# Antibody substitutions against a Thalassovita diguanylate cyclase

The target was a diguanylate cyclase from Thalassovita, possibly a single domain of the full protein. The site modelled for the binder, an antibody Fv, spanned several helical stretches and the loops beside them.

Target sequence: MSTSEALATALSDAVKAHSAWKMRLRRAATSKEQNLPVDTICRDDCCKFGKWLYALPADIRNTADAQKVRALHADFHKEAGHVAQQINDAQFSTALDYLNGDNYTNTSRDLTRAVAAWKLNVLVKQSA

Starting Fv: VH: EVQLQQSGPELVKPGASVKMSCKASGYTLTTGSVHWNKQSHGKSLEWIGYINERSGITGYNHKFKGKATLTVDKSSSTAYMDVRTLTSEDSAVYYCGRRFGSELNYWGQGTTLTVSS VL: DVLMTQTPLSLPVSLGDQASISCRSSQTLYSEFFEILLEWYLQKPGQSPKLLIYKVSNRASGVPDRFSGSGSGTDFTLKISRVEAEDLGVYYCFQLTRAPSTFGGGTKLEIK

Predicted complex (target, then binder):
Amino acid sequence: MSTSEALATALSDAVKAHSAWKMRLRRAATSKEQNLPVDTICRDDCCKFGKWLYALPADIRNTADAQKVRALHADFHKEAGHVAQQINDAQFSTALDYLNGDNYTNTSRDLTRAVAAWKLNVLVKQSA
Amino acid sequence: EVQLQQSGPELVKPGASVKMSCKASGYTLTTGSVHWNKQSHGKSLEWIGYINERSGITGYNHKFKGKATLTVDKSSSTAYMDVRTLTSEDSAVYYCGRRFGSELNYWGQGTTLTVSS
Amino acid sequence: DVLMTQTPLSLPVSLGDQASISCRSSQTLYSEFFEILLEWYLQKPGQSPKLLIYKVSNRASGVPDRFSGSGSGTDFTLKISRVEAEDLGVYYCFQLTRAPSTFGGGTKLEIK
Repeated sequence: MSTSEALATALSDAVKAHSAWKMRLRRAATSKEQNLPVDTICRDDCCKFGKWLYALPADIRNTADAQKVRALHADFHKEAGHVAQQINDAQFSTALDYLNGDNYTNTSRDLTRAVAAWKLNVLVKQSA
Repeated sequence: EVQLQQSGPELVKPGASVKMSCKASGYTLTTGSVHWNKQSHGKSLEWIGYINERSGITGYNHKFKGKATLTVDKSSSTAYMDVRTLTSEDSAVYYCGRRFGSELNYWGQGTTLTVSS
Repeated sequence: DVLMTQTPLSLPVSLGDQASISCRSSQTLYSEFFEILLEWYLQKPGQSPKLLIYKVSNRASGVPDRFSGSGSGTDFTLKISRVEAEDLGVYYCFQLTRAPSTFGGGTKLEIK
């Protein structure tokens, strides 16, 4: 398996894994589950994709695409952590409003777009 | 190597406040969180709370909310815990621990706090 | 809050024995977000705790393979296949799956 194929696969998996977060947080808010592991949720180094990003070789990790995705991934986990803390503080309607608000929605979309752009650049460059 | 160096022992009077430090060295700061734990003499550990170094998000054990305040200074890689309105029940060893993902955990040597009239 | 109950409270052994320590949670440890976050620590006299096992069954770096963790739901076990003198001390389980994170009461592993 080529390095480009491994990168593209990991990037596709990341999109799948992170697309479900809104529904999980919404479910926790509606079921009033106040026991969320917010410290883990708010960190970008605890999920599979985050661990993979931080383990990349320096020549890949230091590319503009990788740095942009890492920063947006950290922003996404910050937003998810914020919602999770609101849920643990019994602020359930506030958390649900936040999930539908611009901050969460734009952060999630920006991450997805940056991952897709990186994947495209990886696939384009493998023919060079 | 990763090291967490905690501030020295404190002997204080009831009603005072104390601010303990936990300085990290030996690693490149990328992400992480600092957890604080209390261990009264001869007892098990109690989780106090955490602070995320990058975002500043905090969470507290409800038993310590209002009692402990967690902060971080990124420029010095130092985390702080301020414990206020001290009573003899606050006498304990306080540990900081730093987490990188779910696979790593580092502990400081502990700060002994003695609250005595 | 999730109560973590450890048994036994004291476990006298001879060197070379197998040892088994139980940790039971008052609630099922389940997370839609992550694997079960349950850890085991050893605290030797006069020292800070050291991580042995994370995520139920994964050994931390530098931990000998004679240590193993298992369990699910409410029941978790730490096993030491052959106890050595350096293994003596107090063992704690710690859950961080459900806030607030909570420790067990400890199990003292000591020589008979």

All structures were computer-generated, and the effects on binding were predicted from those models rather than measured. HC and LC mark the antibody's heavy and light chains, each numbered sequentially rather than by an antibody scheme. Every step was compared with the current lead, initially the starting Fv.

## Step 1: LC T to L at position 97

Changing T to L at LC position 97 was expected to hurt binding badly. The threonine, in CDR-L3, only grazed target N35 and P37, yet with leucine no reliable complex emerged. There may have been little room for a larger side chain.

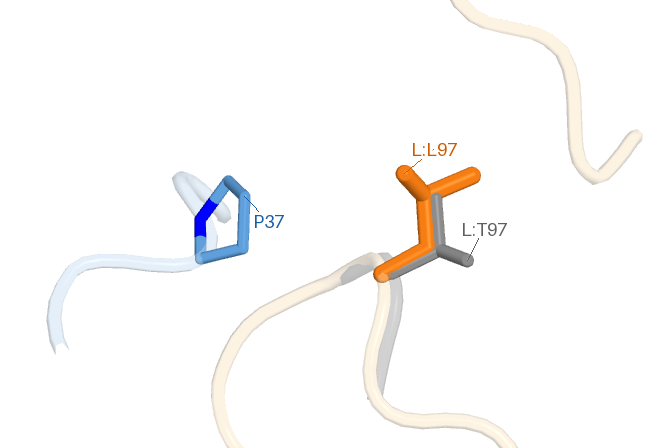
LC T to L at position 97 is overlaid on the earlier pose near target P37, with the old side chain gray, the new one orange and the target blue. The close-ups each come from a single predicted structure, whose polar contacts are dashed; some don't hold up in repeat predictions, and the text doesn't count them.

## Step 2: HC S to Y at position 33

Predicted affinity was far lower with S to Y at HC position 33. This CDR-H1 serine hydrogen-bonded to target D39 and R43, whereas the variant could not be placed with confidence. Tyrosine also has a hydroxyl, but its ring probably held that group too far out to serve.

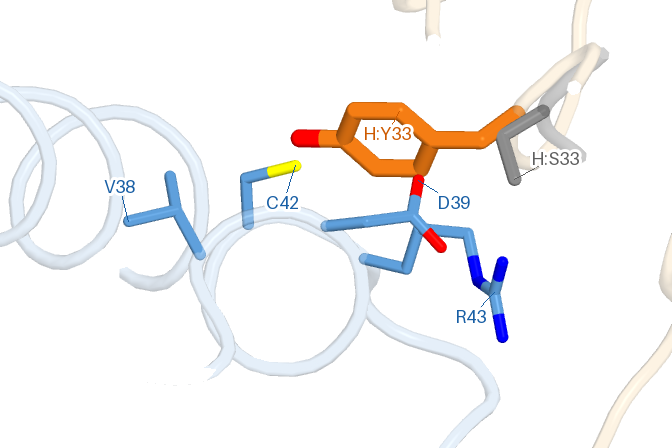
HC S to Y at position 33 is overlaid on the earlier pose beside target V38, D39, C42 and R43.

## Step 3: LC L to D at position 37

The substitution of L to D at LC position 37 sharply lowered predicted affinity. Leucine rested against target T40, while aspartate left the binding mode uncertain. A short, charged side chain was probably a poor replacement in a nonpolar contact.

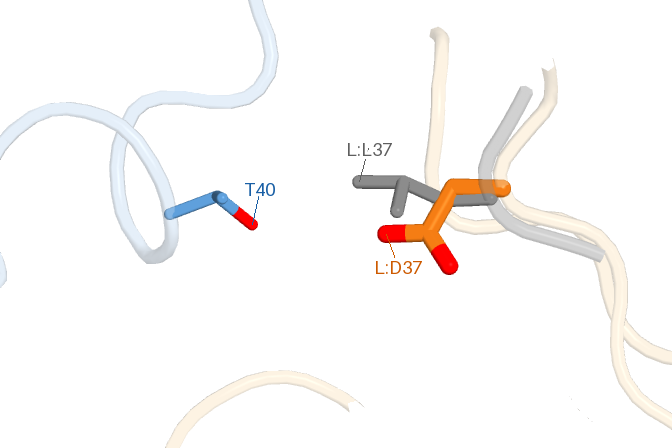
LC L to D at position 37 is superimposed on the earlier pose next to target T40.

## Step 4: LC F to V at position 34

With F to V at LC position 34, predicted affinity was higher, and this variant became the current lead. The CDR-L1 phenylalanine had contacted target W21, T40, I41 and C46. Valine sat against target P37 and T40, and neighbouring LC F33 gained contact with target L36. The smaller side chain may have let the loop settle better despite reaching less of the target itself.

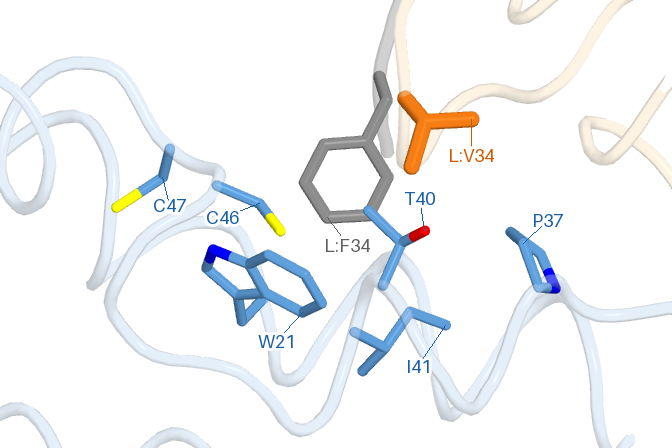
LC F to V at position 34 appears with target W21, P37, T40, I41, C46 and C47.

## Step 5: HC N to F at position 52

Changing N to F at HC position 52 was expected to hurt greatly. The CDR-H2 asparagine lay against target C42, and phenylalanine gave no dependable arrangement. Its ring may have been too bulky for the space.

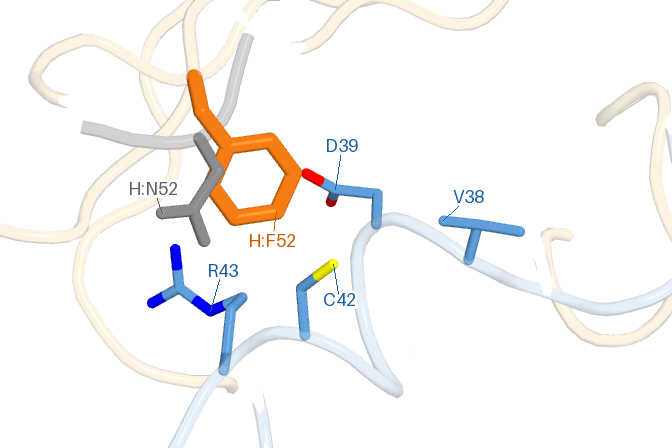
HC N to F at position 52 is shown with target V38, D39, C42 and R43.

## Step 6: LC T to M at position 97

Predicted affinity was lower for T to M at LC position 97. Where threonine had brushed target N35 and P37, methionine made a backbone-to-backbone hydrogen bond with target Q34, with the antibody positioned differently. The longer side chain perhaps did not fit the original arrangement.

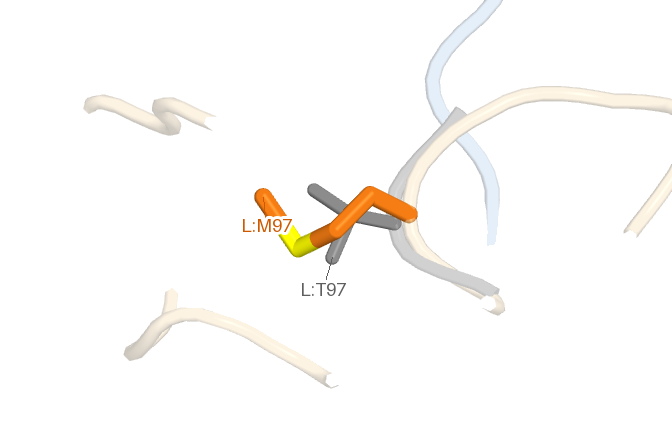
LC T to M at position 97 is shown with the old binder laid onto the new pose.

## Step 7: HC S to F at position 102

The substitution of S to F at HC position 102 was expected to help, and it joined LC V34 in the current lead. The CDR-H3 serine had hydrogen-bonded to target K51, whereas phenylalanine packed against target T40, C46 and K51. Elsewhere, HC I57 gained contact with target H82 and Q85, and HC E103 lost its salt bridge to target K51. The added packing plausibly outweighed the lost polar bonds, which compete with water.

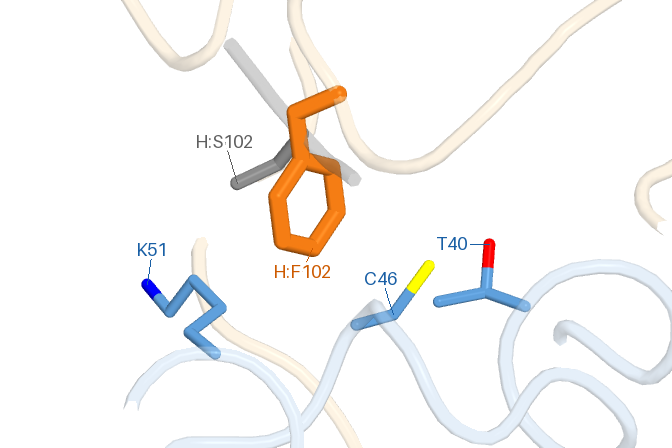
HC S to F at position 102 appears with target T40, C46 and K51.

## Step 8: HC Y to L at position 50

Changing Y to L at HC position 50 lowered predicted affinity. Tyrosine lay against target V38 and D39 and hydrogen-bonded to Q85, but leucine kept only the D39 contact. HC I57 also lost target Q85, although LC F33 gained target P37. Both the ring's reach and its hydroxyl probably mattered.

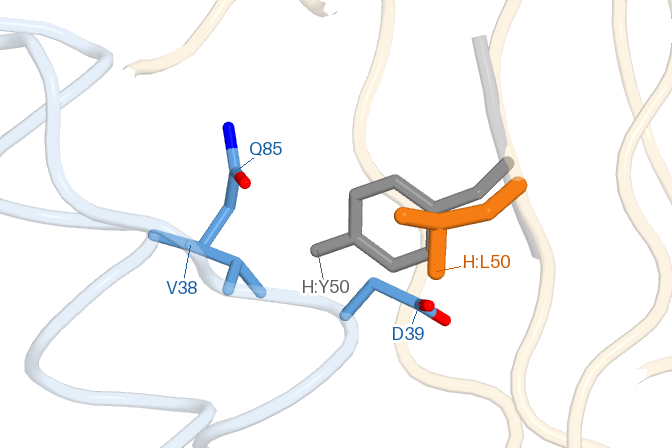
HC Y to L at position 50 is drawn beside target V38, D39 and Q85.

## Step 9: LC S to I at position 31

Predicted affinity fell steeply with S to I at LC position 31. Serine scarcely met target P37, and the isoleucine variant had no convincing placement. So light a contact did not explain the size of the loss.

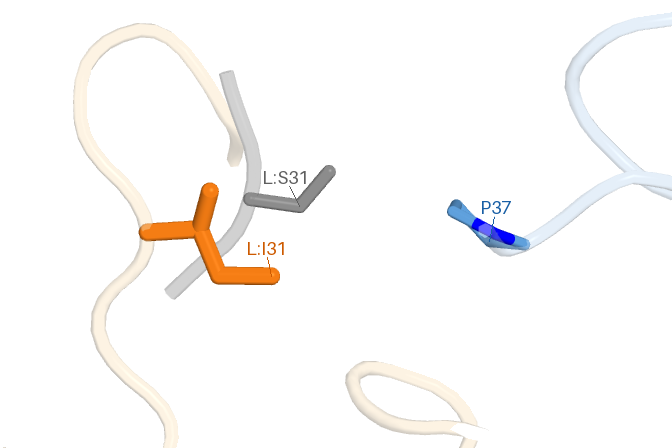
LC S to I at position 31 is overlaid on the earlier pose near target P37.

## Step 10: LC T to Y at position 97

The substitution of T to Y at LC position 97 was expected to hurt severely. Threonine's glancing contacts with target N35 and P37 gave way to an unreliable model. Leucine, methionine and tyrosine are all larger than threonine, which suggested a size limit here.

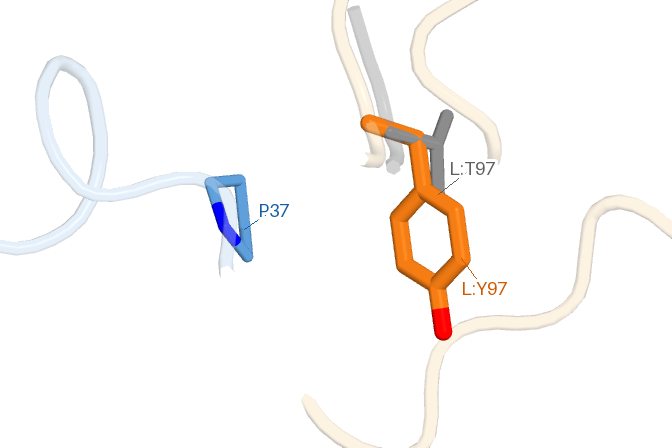
LC T to Y at position 97 is superimposed on the earlier pose beside target P37.

## Step 11: HC G to R at position 101

With G to R at HC position 101, predicted affinity was essentially unchanged, so the current lead kept glycine. Arginine preserved the backbone hydrogen bonds to target R43 and D45 and added packing against D45. The backbone appeared to supply what counted.

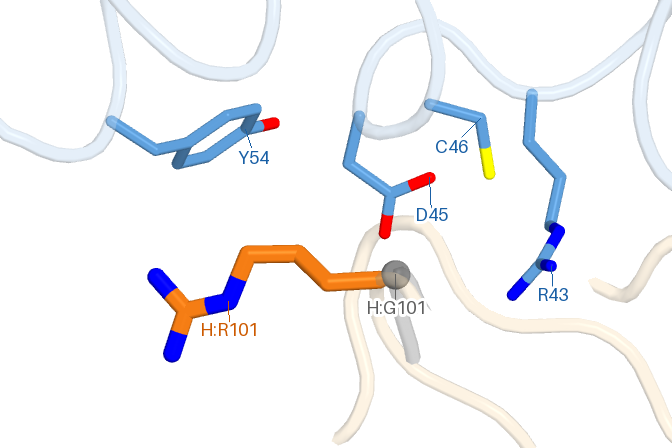
HC G to R at position 101 appears with target R43, D45, C46 and Y54.

## Step 12: LC L to D at position 37

Changing L to D at LC position 37, now alongside LC V34 and HC F102, was expected to hurt. Aspartate gave up leucine's contact with target T40 and found no lasting partner, while HC F102 lost its packing against target K51. The penalty was milder than in step 3, perhaps because the surrounding interface was sturdier.

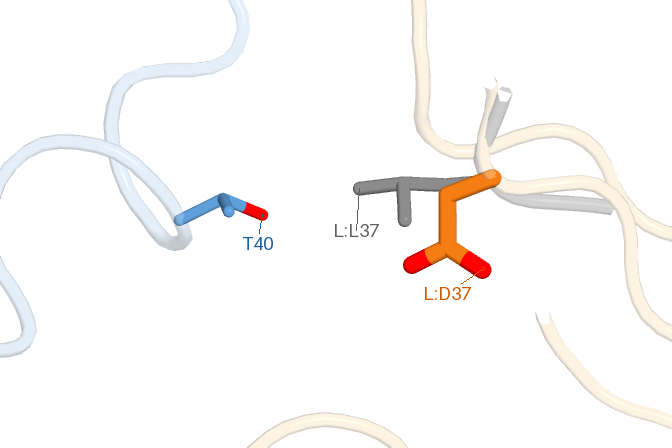
LC L to D at position 37 is shown next to target T40.

## Step 13: HC I to L at position 57

The substitution of I to L at HC position 57 was expected neither to help nor to hurt, and it was not kept. Both side chains touched target G81 and Q85, with leucine trading H82 for C42. HC T31 also gained contact with target Y54. This spot seemed to accept either hydrophobic shape.

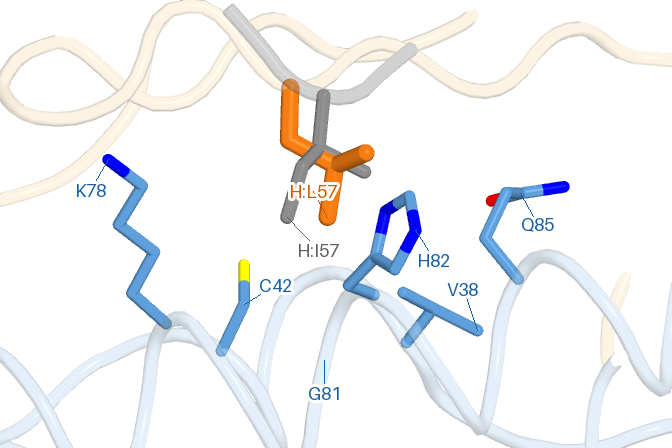
HC I to L at position 57 is drawn with target V38, C42, K78, G81, H82 and Q85.

## Step 14: HC R to G at position 99

Predicted affinity was much lower after R to G at HC position 99. Arginine only skimmed target D39 and R43, yet glycine left no trustworthy complex. Those contacts explained little, though a flexible glycine may have unsettled CDR-H3.

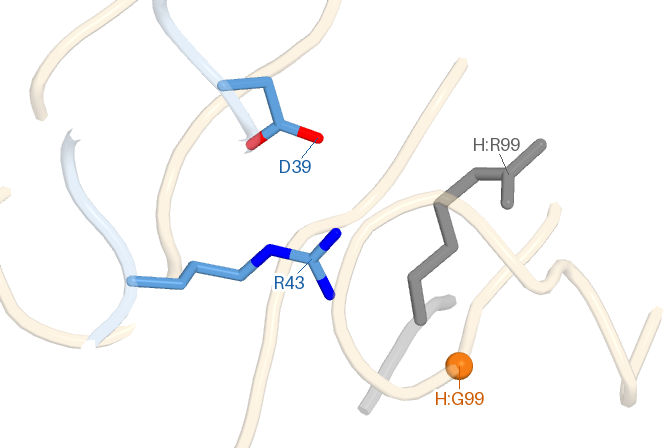
HC R to G at position 99 is overlaid on the earlier pose near target D39 and R43.

## Step 15: HC G to W at position 101

Changing G to W at HC position 101 greatly lowered predicted affinity. Glycine's backbone bonds to target R43 and D45 disappeared, the antibody sat differently, and tryptophan held no consistent contact. Since arginine was tolerated, rigid bulk was a likelier cause than the loss of glycine itself.

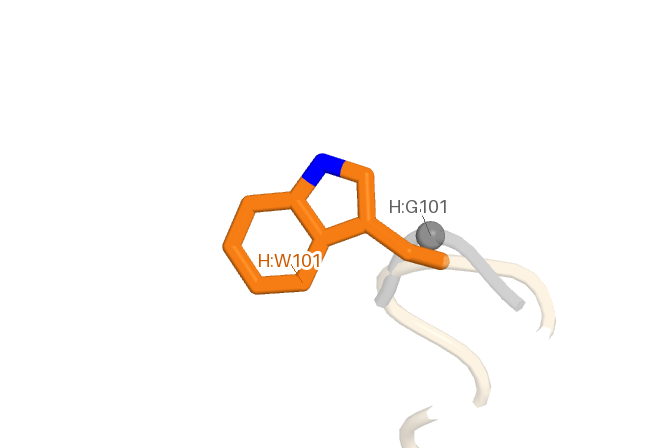
HC G to W at position 101 is shown with the old binder laid onto the new pose.

## The final design and what the target wanted

The best design combined F to V at LC position 34 with S to F at HC position 102, and its predicted affinity was far higher than the starting Fv's.

Final Fv: VH: EVQLQQSGPELVKPGASVKMSCKASGYTLTTGSVHWNKQSHGKSLEWIGYINERSGITGYNHKFKGKATLTVDKSSSTAYMDVRTLTSEDSAVYYCGRRFGFELNYWGQGTTLTVSS VL: DVLMTQTPLSLPVSLGDQASISCRSSQTLYSEFVEILLEWYLQKPGQSPKLLIYKVSNRASGVPDRFSGSGSGTDFTLKISRVEAEDLGVYYCFQLTRAPSTFGGGTKLEIK

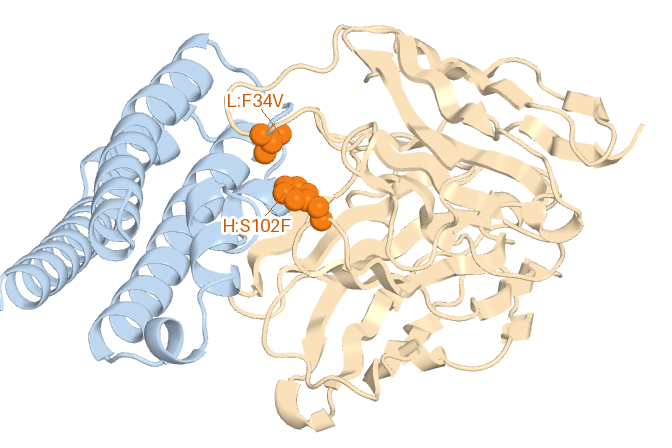
The final complex shows the target in pale blue and the binder in pale orange, with side chains that differ from the start as orange spheres.

In this confidently modelled interface, HC S33 and H35 hydrogen-bonded to target D39, and the HC G101 backbone to target R43 and D45. LC F33, never varied, covered target W21, R24, L25, L36 and I41. Salt bridges, also untested, joined LC E32, HC R54 and HC K65 to target R27, D75 and D89, respectively.

The predictions favored well-fitted hydrophobic side chains around target T40: a compact valine at LC 34, leucine at LC 37 and phenylalanine at HC 102. They also favored keeping HC Y50 and R99, with either isoleucine or leucine at HC 57, and small polar residues at HC 33, HC 52, LC 31 and LC 97. They argued against enlarging those small residues, placing aspartate at LC 37, or disrupting the backbone bonds at HC 101 with a bulky ring.